The target was a putative PIN-family toxin component of a toxin-antitoxin system from an unclassified Candidatus Kentron. Its binding site was a largely helical surface, bordered by loops and the C-terminus, where nonpolar patches lay among several arginines.

Target sequence: MNIILDTNVIVSAMRSRHGASNQLLRLLGQRNWRANLSVPLLLEYEEVCKRIMPPLGISNEAIDEFLDYLCSICDHRSIFYLWRSKLPDADDDFLLELAVETGAEFIISFNKRDFPDTEKFGIQVLTPREFLQLMGDWP

Starting sequence of the 84-residue minibinder: GEETYNKLKPFGFLFEELLDRLDKTPLTEFEKEEIVDDHLQVIVLTINDIMKAEDAGDEELKKELFEKLAKQFDDFEKTVKANQ

Folding the sequences together gives this model.
């Protein structure tokens, strides 16, 4: 089971221990789910988290620790998309391209409207709660 | 920038307060998790949109999004209060 995590899921997981985003990440290392990362995606996670989380009480050190943990439980993929694009585009096309390259079945995001063309690639967009419900892991 | 950071800080303190109040309710762990998940979804998206508006220099949109964020926190507080 190959999935891609949108940045808003990572932000949500850092902010609340009670939410589906956090639960998804806790189970990630314990299930046959493969969250795929690339270097550009990880750099986006870092950039966004360090901009919006400190005013909400999460230090840069805590962000670094969380991202280190995330890297330890995710599958690191080749940077194939750097060859197709000289700069990673931080918009929806970037995530879709990664999903197609990795054979991902799901993009996990709170913002489904950002991914209108995924169905033609056999990729379904789910919220963290919807994904956990589908896997039988959200009571 | 600094102005946006300072405007977000009170929401961060409010979020921690609401989590603490929710934790003290008689709700089950699952019910608490559902409430947090429902409210956190829209809050995270709105904060990200605030940052996009700031990057675009769109001060009027940024102001509207802060009002939206305040309403989302009001909704969260009403839910917590209803279960106290």
């Amino acid at each position: 089971m190959n999935i891609i995590l949108d940045t808003n899921v990572i932000v949500s997981a850092m902010r609340s221990r009670h939410g589906a985003s956090n639960q998804l990440l806790r189970l990630l290392g314990q299930r046959n789910w493969r969250a795929n990362l690339s270097v550009p995606l990880l750099l986006e996670y870092e950039e966004v988290c360090k901009r919006i989380m400190p005013p909400l009480g999460i230090s840069n050190e805590a962000i670094d620790e969380f991202l280190d943990y995330l890297c330890s439980i995710c599958d690191h993929r080749s940077i194939f998309y750097l060859w197709r694009s000289k700069l990673p585009d931080a918009d929806d096309d970037f995530l879709l391209e990664l999903a197609v390259e990795t054979g991902a079945e799901f993009i996990i995001s709170f913002n489904k409207r950002d991914f209108p063309d995924t169905e033609k690639f056999g990729i379904q967009v789910l919220t963290p709660r919807e994904f956990l419900q589908l896997m039988g892991d959200w009571p | 920038g600094e102005e946006t950071y300072n405007k977000l800080k009170p929401f961060g303190f409010l979020f921690e307060e609401l989590l603490d109040r929710l934790d003290k309710t008689p709700l089950t762990e699952f019910e608490k998790e559902e409430i947090v998940d429902d409210h956190l979804q829209v809050i995270v998206l709105t904060i990200n949109d605030i940052m996009k508006a700031e990057d675009a220099g769109d001060e009027e949109l940024k102001k509207e999004l802060f009002e939206k964020l305040a309403k989302q926190f009001d909704d969260f507080e009403k839910t917590v209060k209803a279960n106290q």

All structures and binding outcomes described here were predicted, and none was measured. The binder met the site through helices 1 and 2. Each design was compared with the parent sequence, meaning the best one up to that point.

Design 1 carried p.Asn48Gln in helix 2, where the asparagine only grazed target Val48. It outperformed the parent sequence in silico by a wide margin and replaced it. Gln48 rested against target Asn8, and farther along the helix binder Glu33 gained hydrogen bonds to target His18 and the Gly19 backbone. The extra methylene probably let the amide reach a surface that asparagine could not.

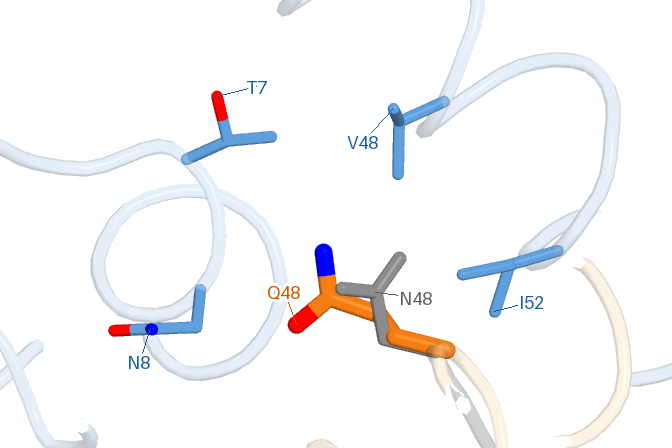
Close-up of p.Asn48Gln, with the old side chain in gray, the new one in orange and target Thr7, Asn8, Val48 and Ile52 in blue. Throughout, dashed lines are the polar contacts of just the one model drawn; the text counts only contacts that most of the models share.

In design 2, p.Val36Lys replaced a helix 2 valine that lay against target His18. The substitution was predicted to impair binding severely and was dropped. The binder could no longer be placed reliably, perhaps because a long cationic side chain fitted poorly beside a histidine in an arginine-rich stretch.

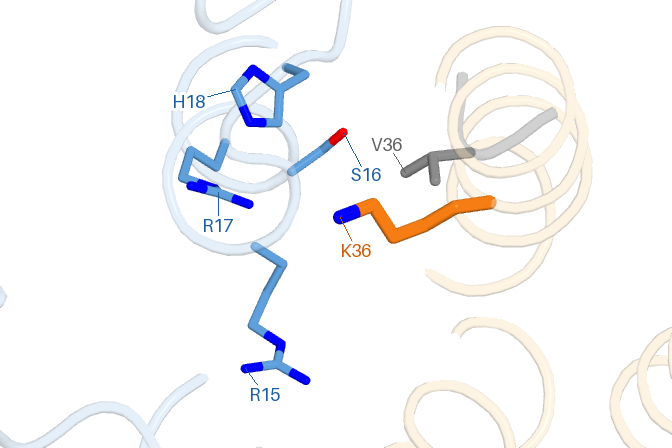
The p.Val36Lys substitution with target Arg15, Ser16, Arg17 and His18.

Design 3 introduced p.Leu40Gln in helix 2, where leucine contacted target Ser12 and Arg15. It scored below the parent sequence, which was retained. Gln40 hydrogen-bonded to the side chain and backbone of Ser12 but no longer touched Arg15, and binder Phe15 lost target Ser16. The new bonds may not have repaid the cost of desolvating an amide and giving up nonpolar packing.

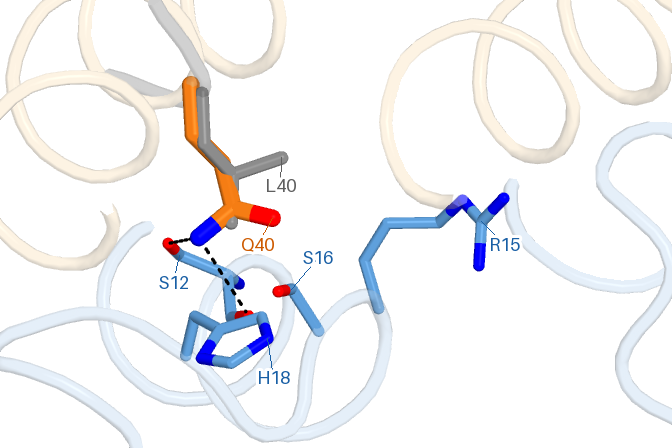
The p.Leu40Gln substitution with target Ser12, Arg15, Ser16 and His18.

Design 4 combined p.Glu16Trp in helix 1 with p.Ile47Met and p.Met51Tyr in helix 2. Glu16 had formed a salt bridge with target Arg15, Ile47 had touched target Ile52, and Met51 had lain on target Arg51 and Ile52. The set was computed to be strongly unfavorable and was discarded. Trp16 reached target Leu56 and Gly57, hydrogen-bonding to the Leu56 backbone, while Met47 added contact with Leu56 and Tyr51 bonded to the Arg51 backbone. The salt bridge disappeared, however, as did hydrogen bonds from binder Glu33 and Glu34 to target Gly19 and Arg129. The added bulk may have shifted the binder, although no single substitution could be blamed.

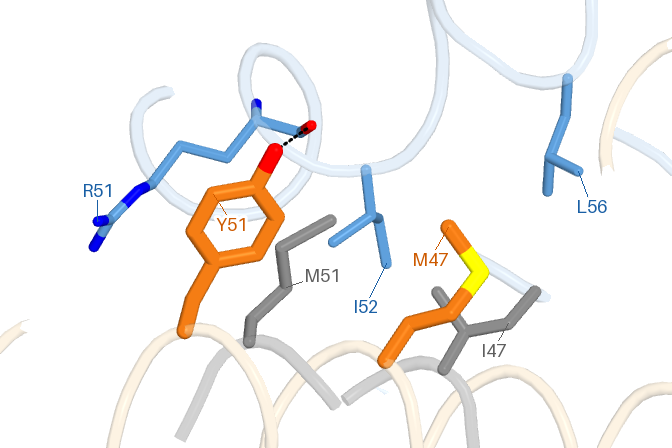
The p.Met51Tyr and p.Ile47Met substitutions with target Arg51, Ile52 and Leu56.

Design 5 placed p.Phe30Leu, p.Leu40Ile and p.Ile47Arg along helix 2. On the target, Phe30 had contacted Trp138 and Pro139, Leu40 had met Ser12 and Arg15, and Ile47 had touched Ile52. This design scored far below the parent sequence and was set aside. No dependable complex emerged. A charge against nonpolar Ile52 was a plausible cause, but its effect was not separated from the other changes.

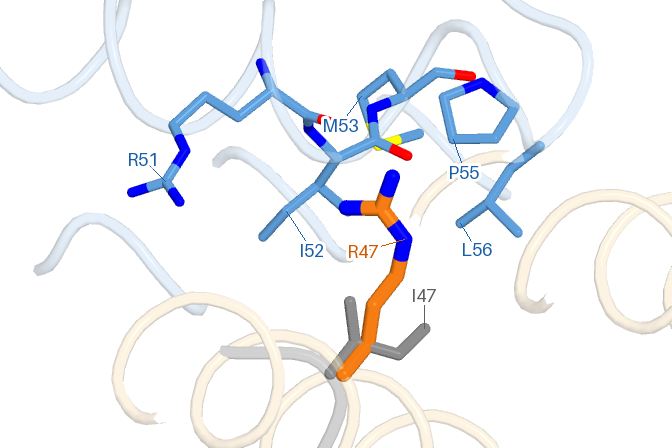
The p.Ile47Arg substitution, overlaid on the earlier design's pose, with target Arg51, Ile52, Met53, Pro55 and Leu56.

In design 6, p.Leu8Tyr altered a helix 1 leucine resting on target Pro55. It underperformed in silico and was not kept. Tyr8 still touched Pro55, and binder Lys9, Leu45 and Met51 gained contacts with target Pro55, Asn111 and Val48, respectively. The contacts therefore did not explain the result.

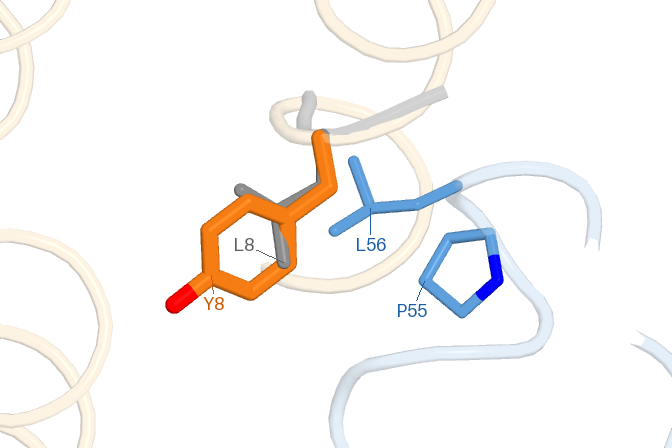
The p.Leu8Tyr substitution with target Pro55 and Leu56.

Design 7 carried p.Glu33Asp in helix 2. The glutamate had lain against target His18 and Trp138, hydrogen-bonding to His18 and the Gly19 backbone. The change was predicted to improve binding and entered the parent sequence. Asp33 preserved these interactions, while binder Lys32 gained contact with His18 and binder Phe15 lost target Ser16. A shorter carboxylate side chain may have made the same bonds with less loss of conformational freedom.

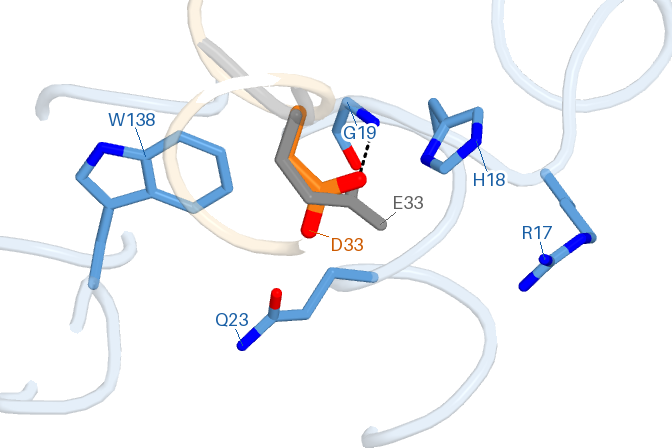
The p.Glu33Asp substitution with target Arg17, His18, Gly19, Gln23 and Trp138.

Design 8 introduced p.Met51Lys in helix 2, where methionine covered target Arg51 and Ile52. Computed to be highly unfavorable, it was rejected. The prediction settled on no trustworthy arrangement. Lysine resembles methionine in length, but its charge would probably be repelled by Arg51 and poorly accommodated by Ile52.

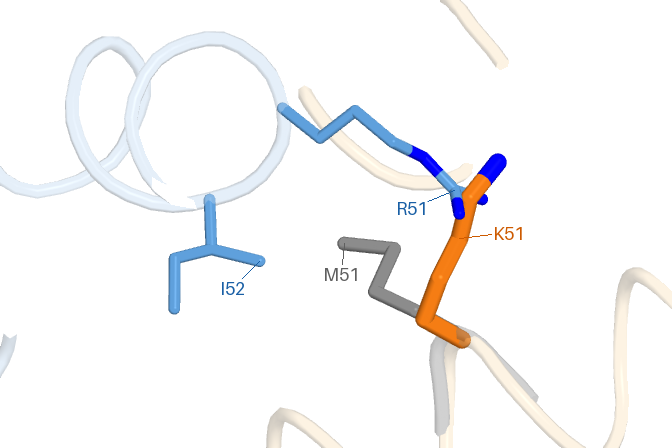
The p.Met51Lys substitution, overlaid on the earlier design's pose, with target Arg51 and Ile52.

Design 9 joined p.Phe11Pro in helix 1 to p.Asp33Asn and p.Val44Ile in helix 2. Phe11 had brushed target Leu56, Asp33 had engaged target His18, Gly19 and Trp138, and Val44 had sat among target Asn8, Val11 and Ser12. The combination greatly underperformed in silico, leaving the parent sequence in place. Its binding mode was unresolved. Proline could have disturbed the helix, asparagine removed a charge, and isoleucine might have crowded its neighbors, but these effects could not be distinguished.

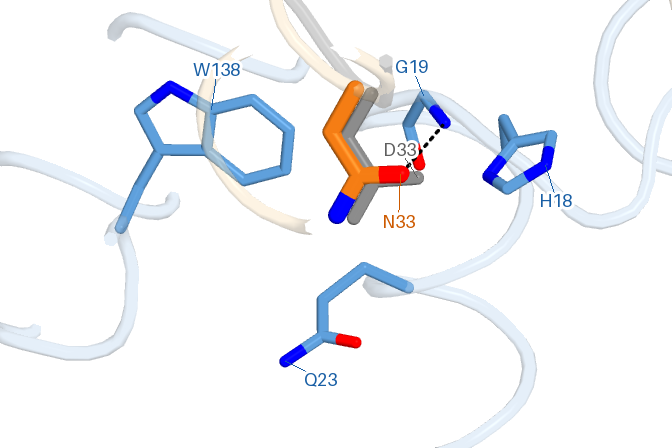
The p.Asp33Asn substitution with target His18, Gly19, Gln23 and Trp138.

In design 10, p.Phe30His exchanged the helix 2 ring that contacted target Trp138 and Pro139. It scored about level with the parent sequence and was not adopted. His30 met the same residues, suggesting that a smaller, more polar ring sufficed.

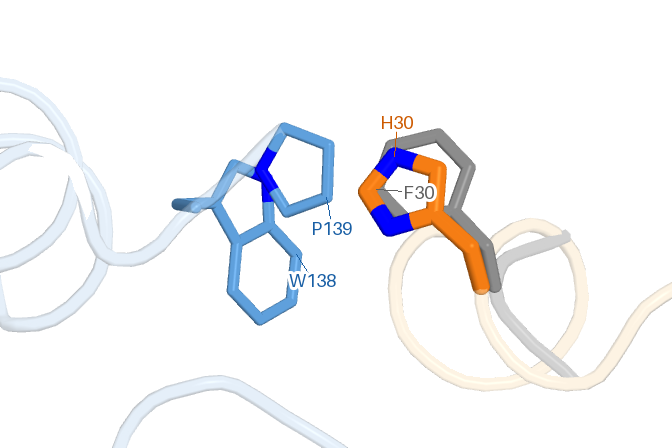
The p.Phe30His substitution with target Trp138 and Pro139.

Design 11 carried p.Leu19Glu in helix 1, where leucine made only marginal contact with target Arg15 and Ser16. It scored above the parent sequence and succeeded it. Glu19 hydrogen-bonded to Ser16 and leaned on target His18. Binder Phe15 regained Ser16, although binder Glu16 lost its salt bridge to Arg15. A carboxylate probably suited this polar, basic loop better than a hydrocarbon did.

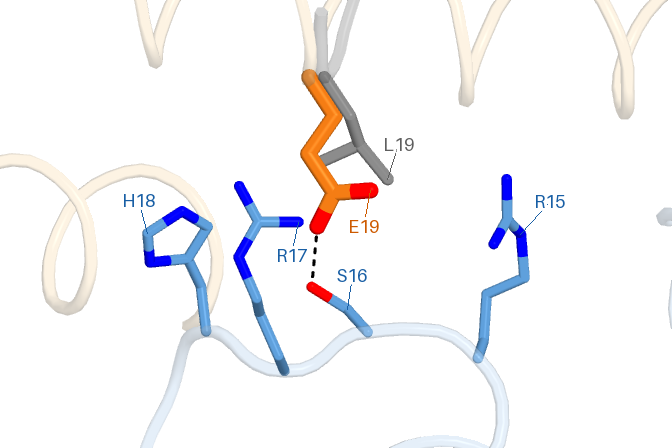
The p.Leu19Glu substitution with target Arg15, Ser16, Arg17 and His18.

Design 12 introduced p.Leu40Tyr at the helix 2 leucine, which then touched target Ser12. Binding was predicted to be impaired, and leucine stayed. Tyr40 lay against target Arg15 and Ser16 instead. Binder Glu16 gained salt bridges to target Arg15 and Arg17, but binder Phe15, Glu19 and Asp37 lost packing against target Ser16, His18 and Gly19. The ring appeared too large for the space beside Ser12 and may have unsettled the neighboring loop contacts.

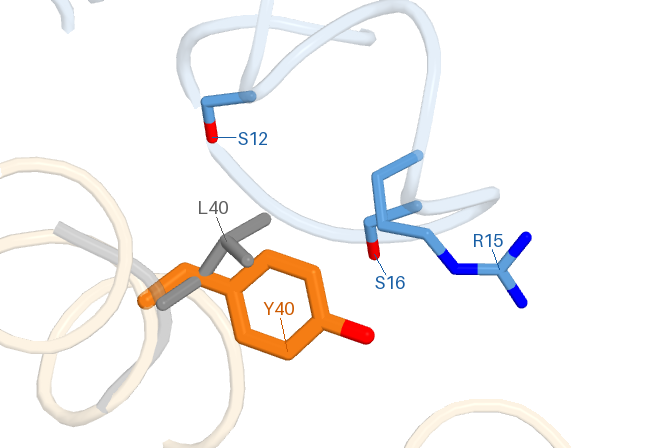
The p.Leu40Tyr substitution with target Ser12, Arg15 and Ser16.

Design 13 repeated p.Phe30His with binder Glu19 now present and the phenylalanine still against target Trp138 and Pro139. The substitution was computed to be roughly neutral and was not retained. Histidine again preserved the packing, consistent with a surface that accepted either ring.

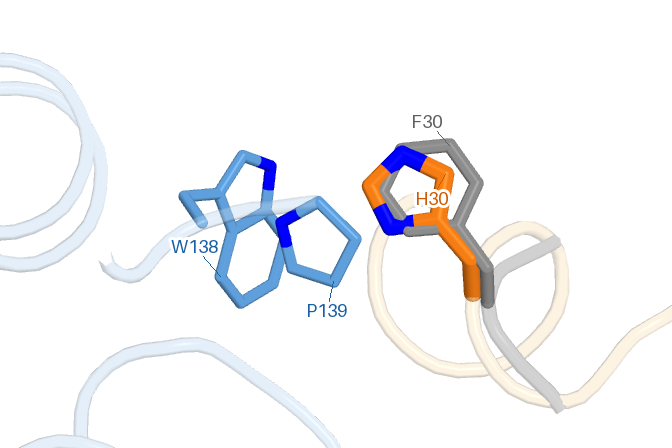
The p.Phe30His substitution beside target Trp138 and Pro139.

Design 14 combined p.Phe30Leu, p.Ile47Trp and p.Lys52Arg in helix 2. Phe30 had touched target Trp138 and Pro139, Ile47 had spanned target Ile52 and Leu56, and Lys52 had just reached target Asp89 and Asp114. The design underperformed in silico and went no further. Leu30 kept its partners, Trp47 retained only Leu56, and Arg52 made no persistent contact. Binder Glu54 also lost its salt bridge to target Arg51. A poorly fitting indole was one possible explanation, though it was not examined alone.

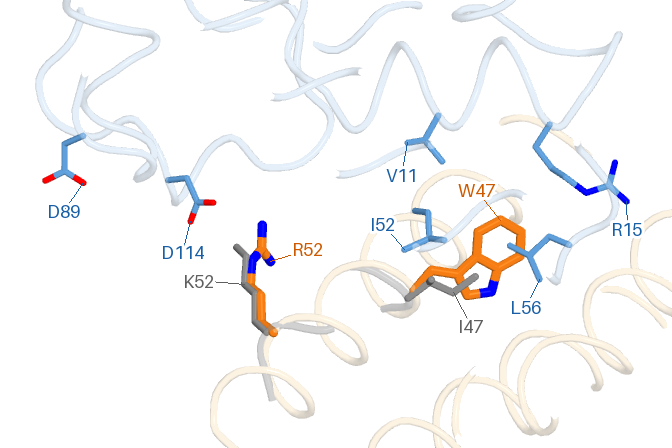
The p.Ile47Trp and p.Lys52Arg substitutions with target Val11, Arg15, Ile52, Leu56, Asp89 and Asp114.

In design 15, p.Gln41Ser shortened a helix 2 residue lying on target Phe110. Predicted binding was essentially unchanged, and the parent sequence stood. Ser41 still reached Phe110, so the longer side chain apparently added little.

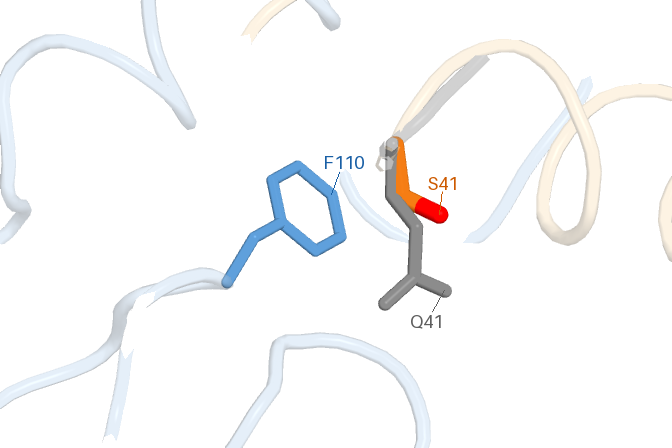
The p.Gln41Ser substitution with target Phe110.

Design 16 carried p.Tyr5Met in helix 1, where tyrosine covered target Pro54 and Pro55. It performed much like the parent sequence in silico and was not taken forward. Met5 touched only Pro55, which binder Lys9 now also contacted, possibly offsetting the loss of Pro54.

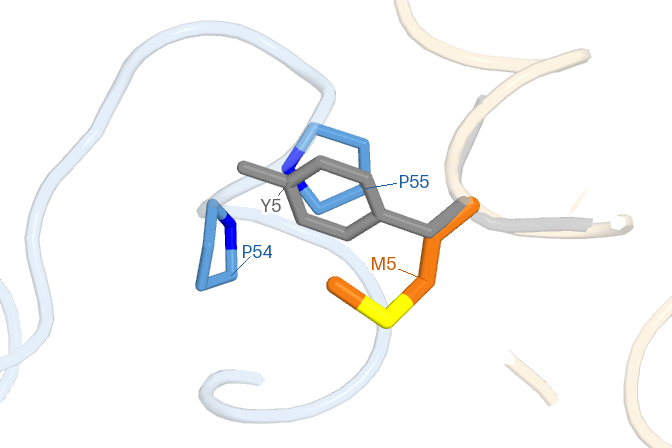
The p.Tyr5Met substitution with target Pro54 and Pro55.

Design 17 brought together p.Phe13Glu in helix 1 and p.Phe30His and p.Gln41Ser in helix 2. Phe13 had made no lasting target contact, whereas Phe30 had met target Trp138 and Pro139, and Gln41 target Phe110. The combination was computed to be favorable and became the parent sequence. His30 and Ser41 kept the same partners and Glu13 acquired none, so the contacts offered no explanation. Because the helix 2 changes had each been neutral alone, added negative charge toward a basic site may have helped, but a joint effect could not be excluded.

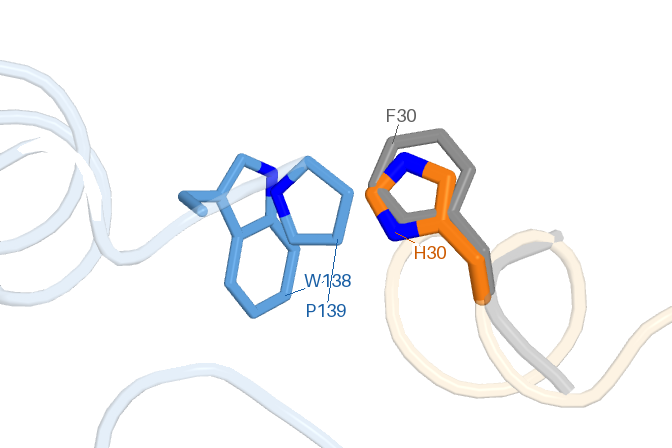
The p.Phe30His substitution shown with target Trp138 and Pro139.

Design 17 was the best overall, scoring far above the starting sequence with a confidently predicted interface. It carried p.Phe13Glu, p.Leu19Glu, p.Phe30His, p.Glu33Asp, p.Gln41Ser and p.Asn48Gln.

Final sequence: GEETYNKLKPFGELFEELEDRLDKTPLTEHEKDEIVDDHLSVIVLTIQDIMKAEDAGDEELKKELFEKLAKQFDDFEKTVKANQ

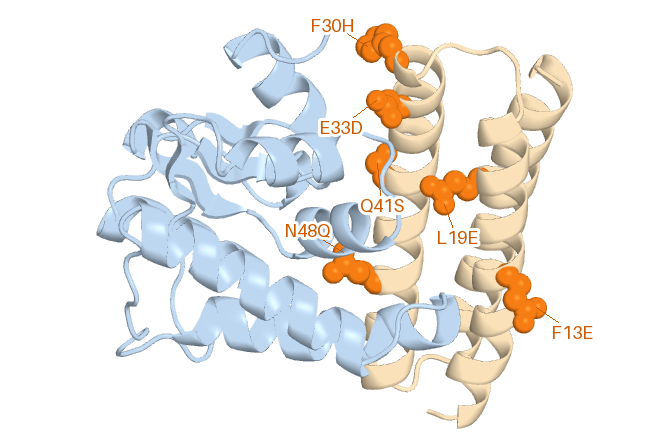
The whole final complex, with the target in pale blue, the binder in pale orange and side chains that differ from the start as orange spheres.

Taken together, the predictions favored a binder whose helix 2 presented moderately sized nonpolar side chains: Val36 on target His18, Leu40 on target Ser12 and Arg15, Val44 and Leu45 around target Asn8, and Ile47 and Met51 around target Ile52. Beside these, they strongly preferred glutamine to asparagine at position 48. Acidic residues surrounded this core, with glutamate favored at position 19 and aspartate at 33 for hydrogen bonding to the target's Ser16 to Gly19 loop. Modelled salt bridges, from positions that were never varied, linked binder Asp23 and Glu29 to target Arg17, binder Asp37 and Asp38 to target Arg129, and binder Glu54 and Asp55 to target Arg51. Binder positions 5, 30 and 41 tolerated methionine, histidine and serine, respectively. The predictions argued against lysine at 36 or 51, glutamine or tyrosine at 40 and tyrosine at 8, and, on the weaker evidence of combined substitutions, against charge or added bulk at 47 and proline within helix 1.